# Editing a minibinder against a clostridial 8-oxo-dGTP diphosphatase

The target was an 8-oxo-dGTP diphosphatase from Clostridia: MTEVVAALIWDKDKFMICQRSATKARGLLWEFVGGKVEPGETKEQALIRECQEELAITLSVGSELMAVTHDYPDITVHLTLFNATIAEGVPQKLEHNDIRWITVDEIPNYEFCPADEVILQRISSRR

The starting design was a minibinder of 63 residues: PSMEIRPIERKDGKLILEVTFGGHTFTVEAPGSIDEEEAMLLARILIFKVLEFLDEEEEEDDQ

Modelled complex:
């Protein structure tokens, strides 16, 4: 079982999005900062660690906003999206090509995932 | 085929979305007060992130 966390880091009515490095898989797609929970970590600890590593900030983790459960008989990925704010630091692009602050209405202006056909192809070829 | 997202429940403080795609089913929980279109946009993004980690699990198993 894999626990994954991600954060909507708010500044007023805007939240942070990060653009993947062009040199990484799925480069230049946008994402919310986050990652896997490591052994011995809470979900909150994992988010704080990921944001320190990727952005050089200390996060104040708030409430859970959304959760996604993969309904599968033999493997489970559970993702929790948290509301958060910056407790300390100024975000730096340590691992990302770009960082932007957007409103919810601006989400459609950014590419977060490939077209459905590409995603479907990846599911079909997992084996 | 496109990712199909449908609300299946909205009750006291929760919105539940069912998503089917490529033979996979995902359950999404969100606050009942959330705008449904906003929830669907976010759900799509989060589901893709889940699918990325499923791929990583397979690669680690091959190692």
């Amino acid at each position: 079982m894999t626990e994954v966390v991600a954060a909507l880091i708010w500044d007023k009515d805007k939240f942070m999005i990060c653009q993947r490095s062009a040199t990484k898989a799925r480069g230049l797609l946008w994402e919310f900062v986050g990652g896997k929970v490591e052994p011995g970590e809470t979900k909150e600890q994992a988010l704080i660690r990921e944001c320190q590593e990727e952005l050089a900030i200390t996060l104040s983790v708030g409430s859970e906003l959304m959760a996604v459960t993969h309904d599968y008989p033999d493997i489970t990925v559970h993702l929790t999206l948290f509301n958060a704010t910056i407790a300390e630091g100024v975000p730096q692009k340590l691992e990302h090509n770009d960082i932007r602050w957007i409103t919810v209405d601006e989400i459609p202006n950014y590419e977060f995932c490939p077209a459905d056909e590409v995603i479907l192809q990846r599911i079909s070829s997992r084996r | 085929p496109s990712m199909e997202i449908r609300p299946i429940e909205r009750k006291d403080g929760k919105l539940i979305l069912e998503v089917t795609f490529g033979g996979h089913t995902f359950t999404v929980e969100a606050p009942g007060s959330i705008d449904e279109e906003e929830a669907m946009l976010l759900a799509r993004i989060l589901i893709f992130k889940v699918l990325e980690f499923l791929d990583e699990e397979e690669e680690e198993d091959d190692q």

The site combined a sheet of strands with nearby helices and loops. The binder's third strand paired with the target's backbone at A67, T69 and D71. Its helix lay across a hydrophobic surface formed by target F32, M66, V68, V77, L79 and L81, and also reached the charged target residues R26, E31, D116 and R122.

All structures and binding effects described here were computed, not measured. Each step was compared with the running best, initially the starting design. Residues belong to the binder unless identified as the target's.

## Step 1: F26->Q

The edit F26->Q weakened predicted affinity and was discarded. On the third strand, F26 had rested against target V68 and H70. Glutamine hydrogen-bonded to target H70 but no longer reached the valine. H24 also lost its hold on that histidine, and T27 lost its backbone bond to target T69. The aromatic ring probably helped to seat the whole strand.

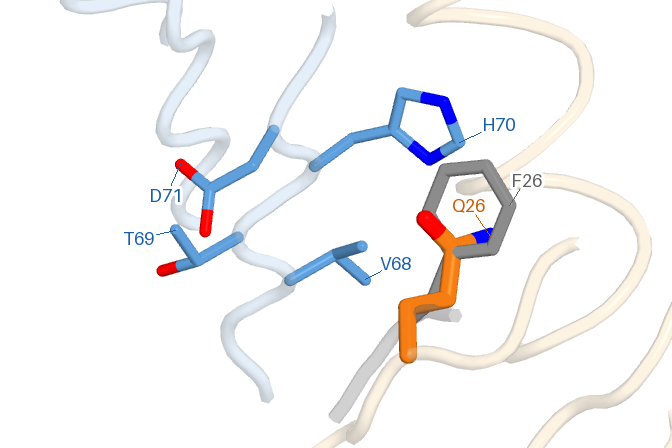
F26->Q, with the old side chain in gray, the new one in orange, and target V68, T69, H70 and D71 in blue. Each close-up shows one of several predicted models, with close polar atoms joined by dashes; a bond that most other predictions lack is treated as absent in the text.

## Step 2: E52->N and L54->A

After E52->N and L54->A, modelled binding stayed about level with the running best, and the pair was not kept. On the helix, asparagine replaced a salt bridge to target R26 with a hydrogen bond and removed a negative charge near target E31. Alanine gave up packing against target H70, I75 and V77 and touched target Y72 instead. The pose shifted, and gains may have offset losses.

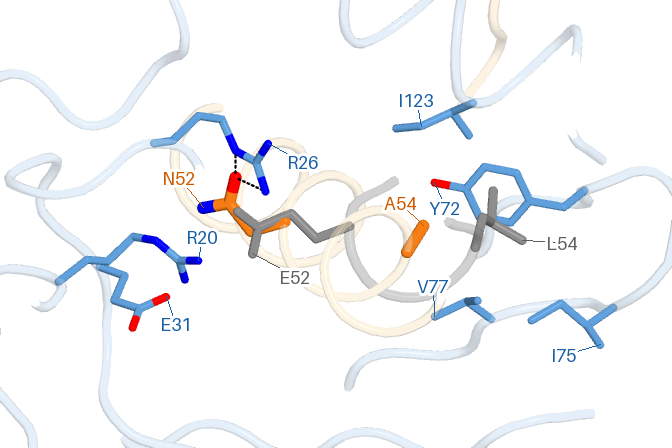
L54->A and E52->N, with target R20, R26, E31, Y72, I75, V77 and I123.

## Step 3: T27->S

Making T27->S left predicted binding about where it was, so threonine stayed. Serine preserved the strand's backbone bond to target T69 but dropped a hydrogen bond to target D71, which suggested that the latter contributed little.

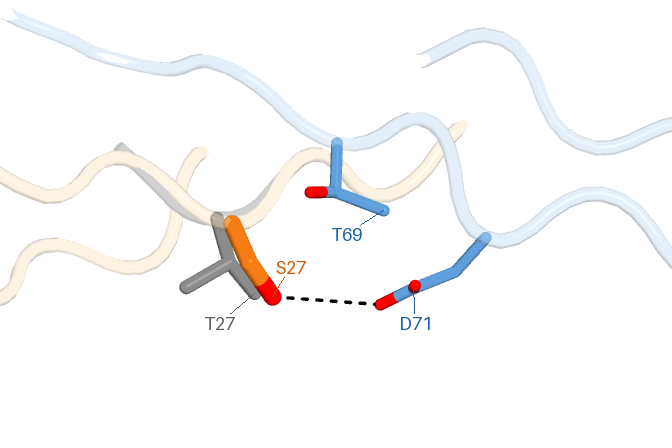
T27->S beside target T69 and D71.

## Step 4: A39->I

The edit A39->I left computed affinity essentially unchanged and was not adopted. Alanine at this helix position only grazed target M66, as did isoleucine. The added hydrophobic bulk apparently found little target surface to cover.

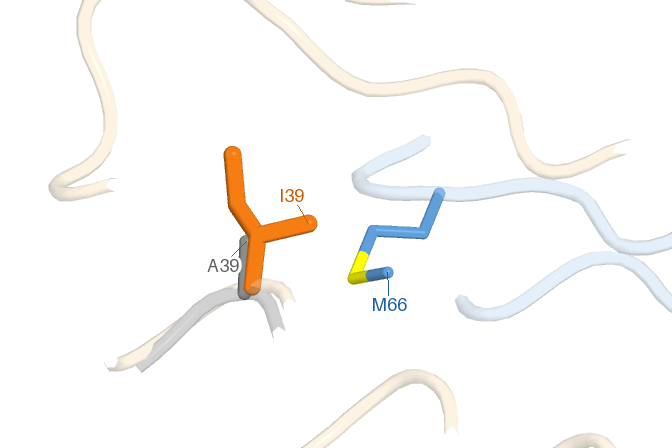
A39->I near target M66.

## Step 5: E52->D

Modelled binding after E52->D moved neither clearly up nor down, and the starting design remained the running best. Aspartate kept the salt bridge to target R26 and added one to target R20, but still sat close to the like charge of target E31. Contacts from M3 and F21 to target D116 disappeared, perhaps cancelling any gain.

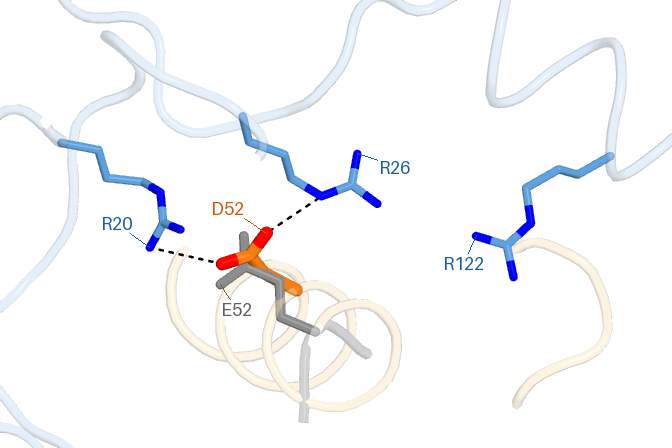
E52->D with target R20, R26 and R122.

## Step 6: L42->I and E52->N

With L42->I and E52->N, predicted binding went up, and this design became the running best. On the helix, isoleucine met target F32 and M66 much as leucine had, while nearby L41 and I45 gained packing against target I107. Asparagine hydrogen-bonded to target R26 without placing a negative charge beside target E31.

Better helix packing and relief of repulsion were both plausible causes. Neither edit was tried alone, however, and E52->N had brought no net gain alongside L54->A, so the credit belonged to the pair.

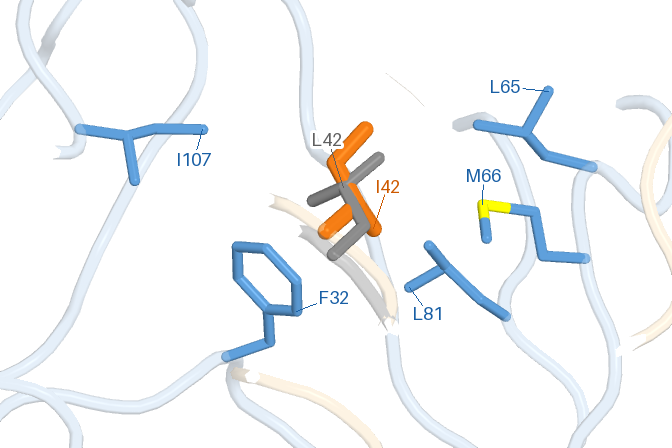
L42->I among target F32, L65, M66, L81 and I107.

## Step 7: P1->S

The edit P1->S improved predicted affinity and joined L42->I and E52->N in the running best. Proline in the N-terminal loop had simply leaned on target E117. Serine formed a backbone hydrogen bond with that glutamate, and F21 came to lie against it too. Removing the proline ring may have freed the terminus to make this bond.

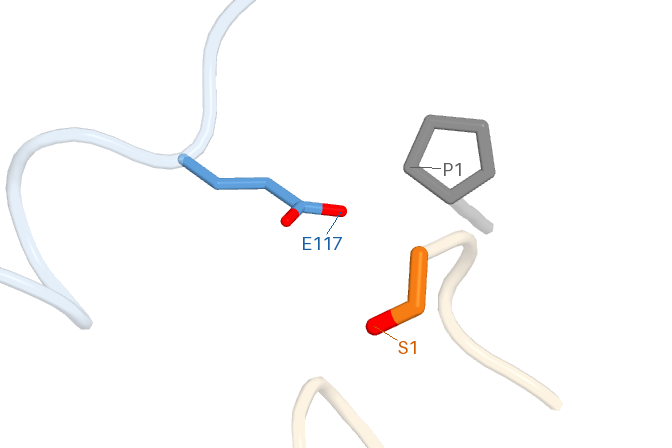
P1->S beside target E117.

## Step 8: F48->Y

Relative to the running best, modelled binding fell after F48->Y, and the edit was dropped. Phenylalanine had projected from the helix onto target C113 and P114. Tyrosine touched target F112 and C113 and hydrogen-bonded to target D116, but left the proline. H24 and L51 also lost contact with target L120. Accommodating the hydroxyl seemingly cost more in packing than the new bond returned.

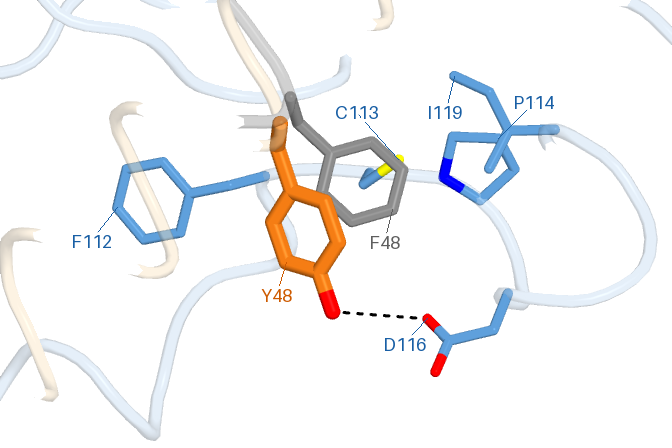
F48->Y with target F112, C113, P114, D116 and I119.

## Step 9: T27->E

Making T27->E lowered predicted binding, so threonine was retained. The backbone bond to target T69 vanished, glutamate only skimmed the target strand, and H24 lost its contacts with target H70. Serine had preserved that backbone bond and been tolerated, so disturbed strand pairing was a likely cause.

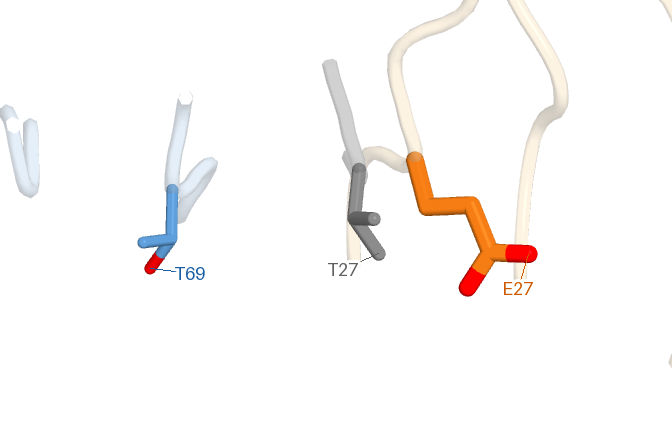
T27->E opposite target T69.

## Step 10: F48->Y and K49->E

Together, F48->Y and K49->E weakened computed affinity, and neither was kept. Tyrosine again exchanged contact with target P114 for a hydrogen bond to target D116. Next along the helix, K49 had formed a salt bridge with target E31 and lain against target G34 and L79. Glutamate lost these interactions and set one acid against another, though it kept a bond to the backbone of target F32. The charge reversal probably hurt, but its share was uncertain because F48->Y was unfavorable alone.

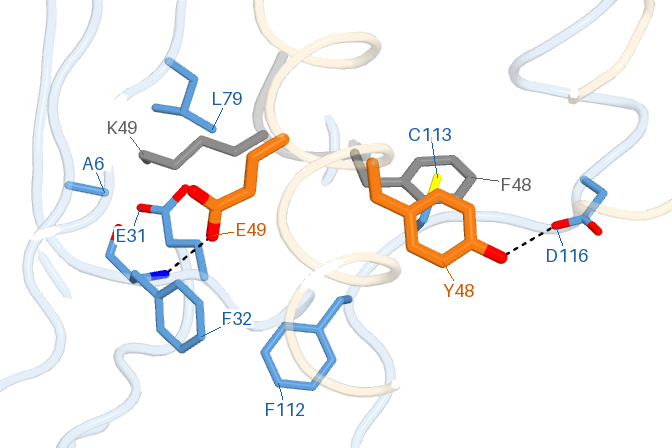
K49->E and F48->Y, with target A6, E31, F32, L79, F112, C113 and D116.

## Step 11: I45->V

Modelled binding moved downward after I45->V, and isoleucine stayed. From the helix, both side chains touched target F32, I107 and F112, although neighboring L41 lost contact with target I107 after the edit. Valine, smaller by one carbon, presumably filled the same hydrophobic space less completely.

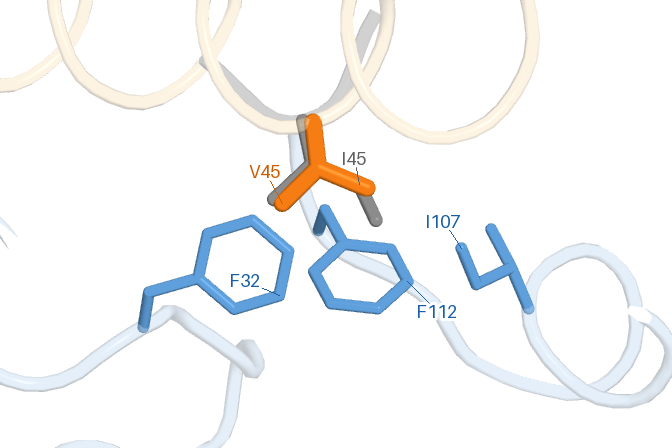
I45->V against target F32, I107 and F112.

## Step 12: E58->Y

With E58->Y, predicted binding held roughly steady, and the running best was unchanged. Near the end of the helix, glutamate had formed a salt bridge with target R126. Tyrosine lay against that arginine and target I123, apparently trading charge attraction for packing of similar value.

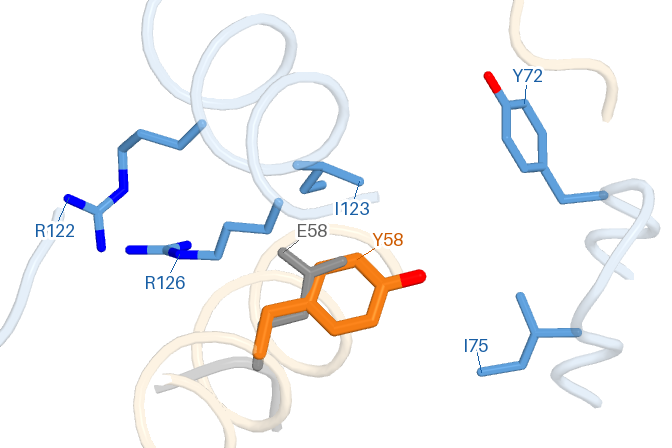
E58->Y with target Y72, I75, R122, I123 and R126.

## Step 13: K49->Q and N52->R

The edits K49->Q and N52->R reduced predicted affinity and were set aside. Glutamine kept the bond to the backbone of target F32 but lost the salt bridge to target E31 and the packing against target G34 and L79. Arginine took over the bridge to target E31, yet gave up the hydrogen bond to target R26 and brought positive charge close to target R20. Either edit could have caused the decline.

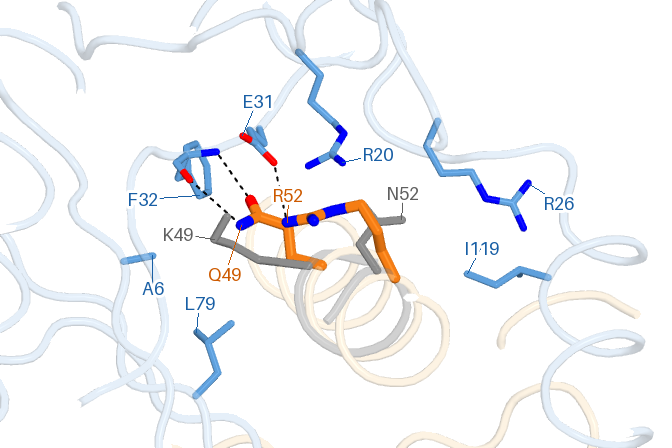
N52->R and K49->Q, with target R20, R26, E31, F32 and L79.

## Step 14: E58->F

After E58->F, modelled binding was about the same as for the running best, so glutamate remained. Phenylalanine surrendered the salt bridge and contacted target Y72, I123 and R126. As with tyrosine, an aromatic ring appeared to be an even exchange for the charge.

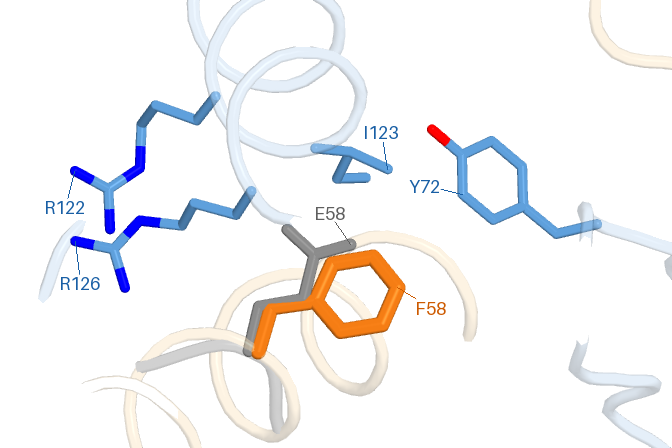
E58->F with target Y72, R122, I123 and R126.

## Step 15: T27->S and P31->D

Making T27->S and P31->D on the third strand left predicted binding much as it was, and neither was carried forward. Serine again maintained pairing with target T69. Aspartate kept proline's contact with target L65 and, having a backbone NH that proline lacks, could add a backbone hydrogen bond to it. Losses elsewhere, including that of F48 against target P114, may have balanced the longer pairing.

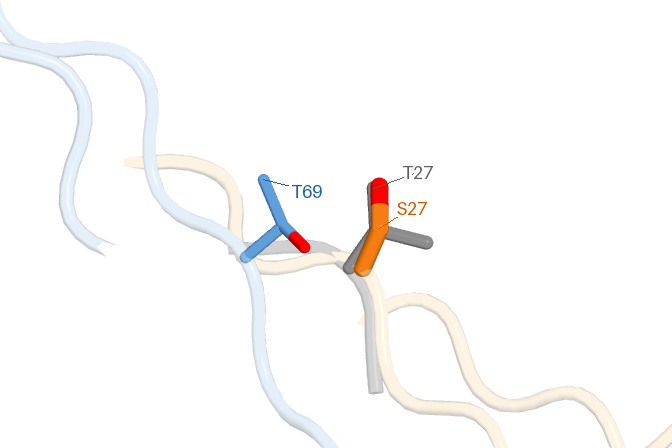
T27->S opposite target T69.

## Step 16: A39->R

The edit A39->R had no clear effect on computed affinity and was not kept. Like alanine and isoleucine, arginine scarcely reached target M66. Such indifference to size and charge suggested a position at the fringe of the interface.

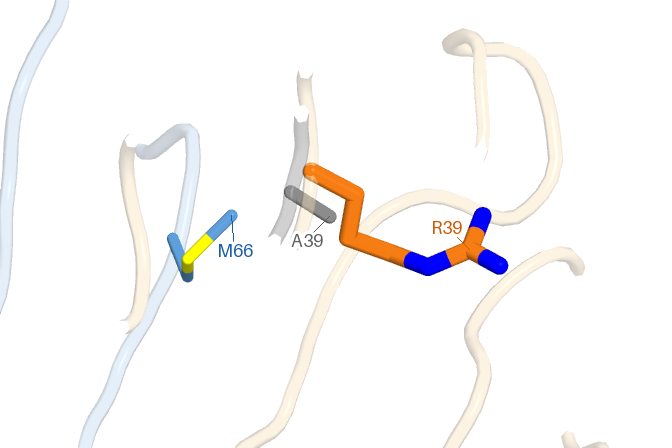
A39->R near target M66.

## Step 17: H24->V

Modelled binding declined after H24->V, and histidine was retained. From the third strand, H24 had hydrogen-bonded to target H70 while nestling among target H70, Y72 and L120. Valine still touched the rings but lost the bond and the leucine contact. The position seemed to benefit from both the reach and the polarity of histidine.

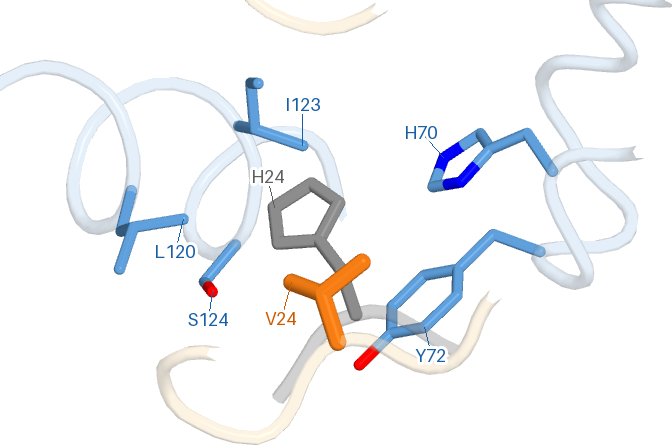
H24->V among target H70, Y72, L120, I123 and S124.

## Step 18: F26->V and A30->F

With F26->V and A30->F, predicted binding dropped steeply, and the pair was rejected. On the third strand, F26 had covered target V68 and H70, and A30 had touched target M66. The variant could not be placed reliably on the target, so no new contacts could explain the result. Loss of the ring at position 26 would fit the earlier glutamine result, but crowding at position 30 was also possible.

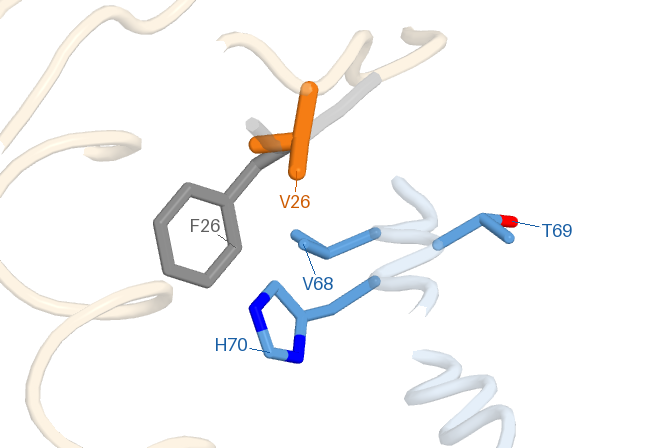
F26->V laid onto the earlier design's pose, with target V68, T69 and H70.

## Step 19: L46->E

The edit L46->E weakened predicted affinity and was discarded. Leucine had extended from the helix into the patch formed by target F32, M66, V68, L79 and L81. Glutamate lost contact with target M66 and V68, and probably paid a penalty for shedding water from its charge in such nonpolar surroundings.

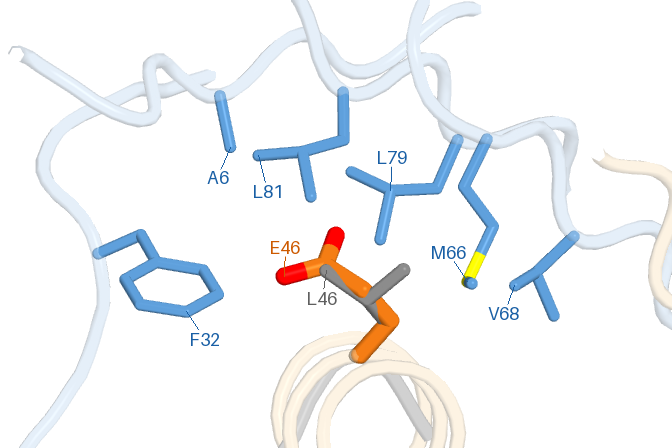
L46->E among target A6, F32, M66, V68, L79 and L81.

## The final design

The best design overall came from step 7 and carried P1->S, L42->I and E52->N: SSMEIRPIERKDGKLILEVTFGGHTFTVEAPGSIDEEEAMLIARILIFKVLNFLDEEEEEDDQ

Its predicted binding was far better than that of the starting design, and its interface was modelled with confidence.

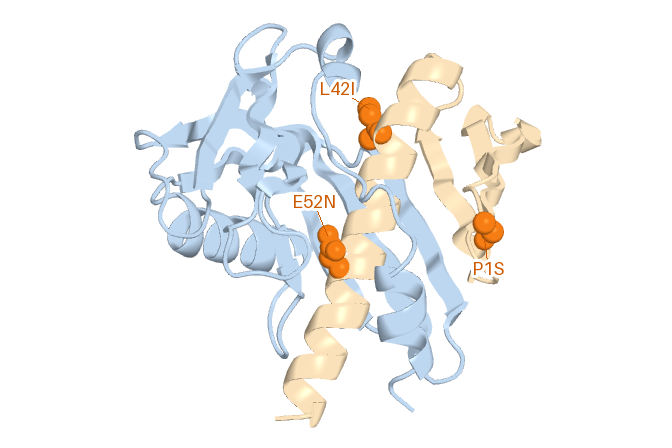
The whole final complex, with the target in pale blue, the binder in pale orange and the side chains changed from the start as orange spheres.

## What this target wants from a binder

The predictions favored a strand paired with target A67 and T69, alongside a helix covering the target's hydrophobic sheet. On the strand, they preferred histidine at 24 and phenylalanine at 26, both against target H70, and threonine or serine at 27. On the helix, they preferred isoleucine at 45, leucine at 46 and phenylalanine at 48, all substantial nonpolar side chains.

Near target E31 and R26, the favored arrangement was lysine at 49 with a neutral asparagine at 52, accompanied by isoleucine at 42, although the evidence for these came from paired edits. Serine was preferred to proline at the N-terminus, beside target E117. Positions 39 and 58 tolerated the replacements tried without predicted gain.

The predictions argued against acidic side chains at 27 and 46, and probably 49, against smaller side chains at 24, 26 and 45, and against a hydroxyl on the ring at 48. An added hydrogen bond or salt bridge did not by itself ensure better modelled binding, especially when existing packing or strand pairing was lost.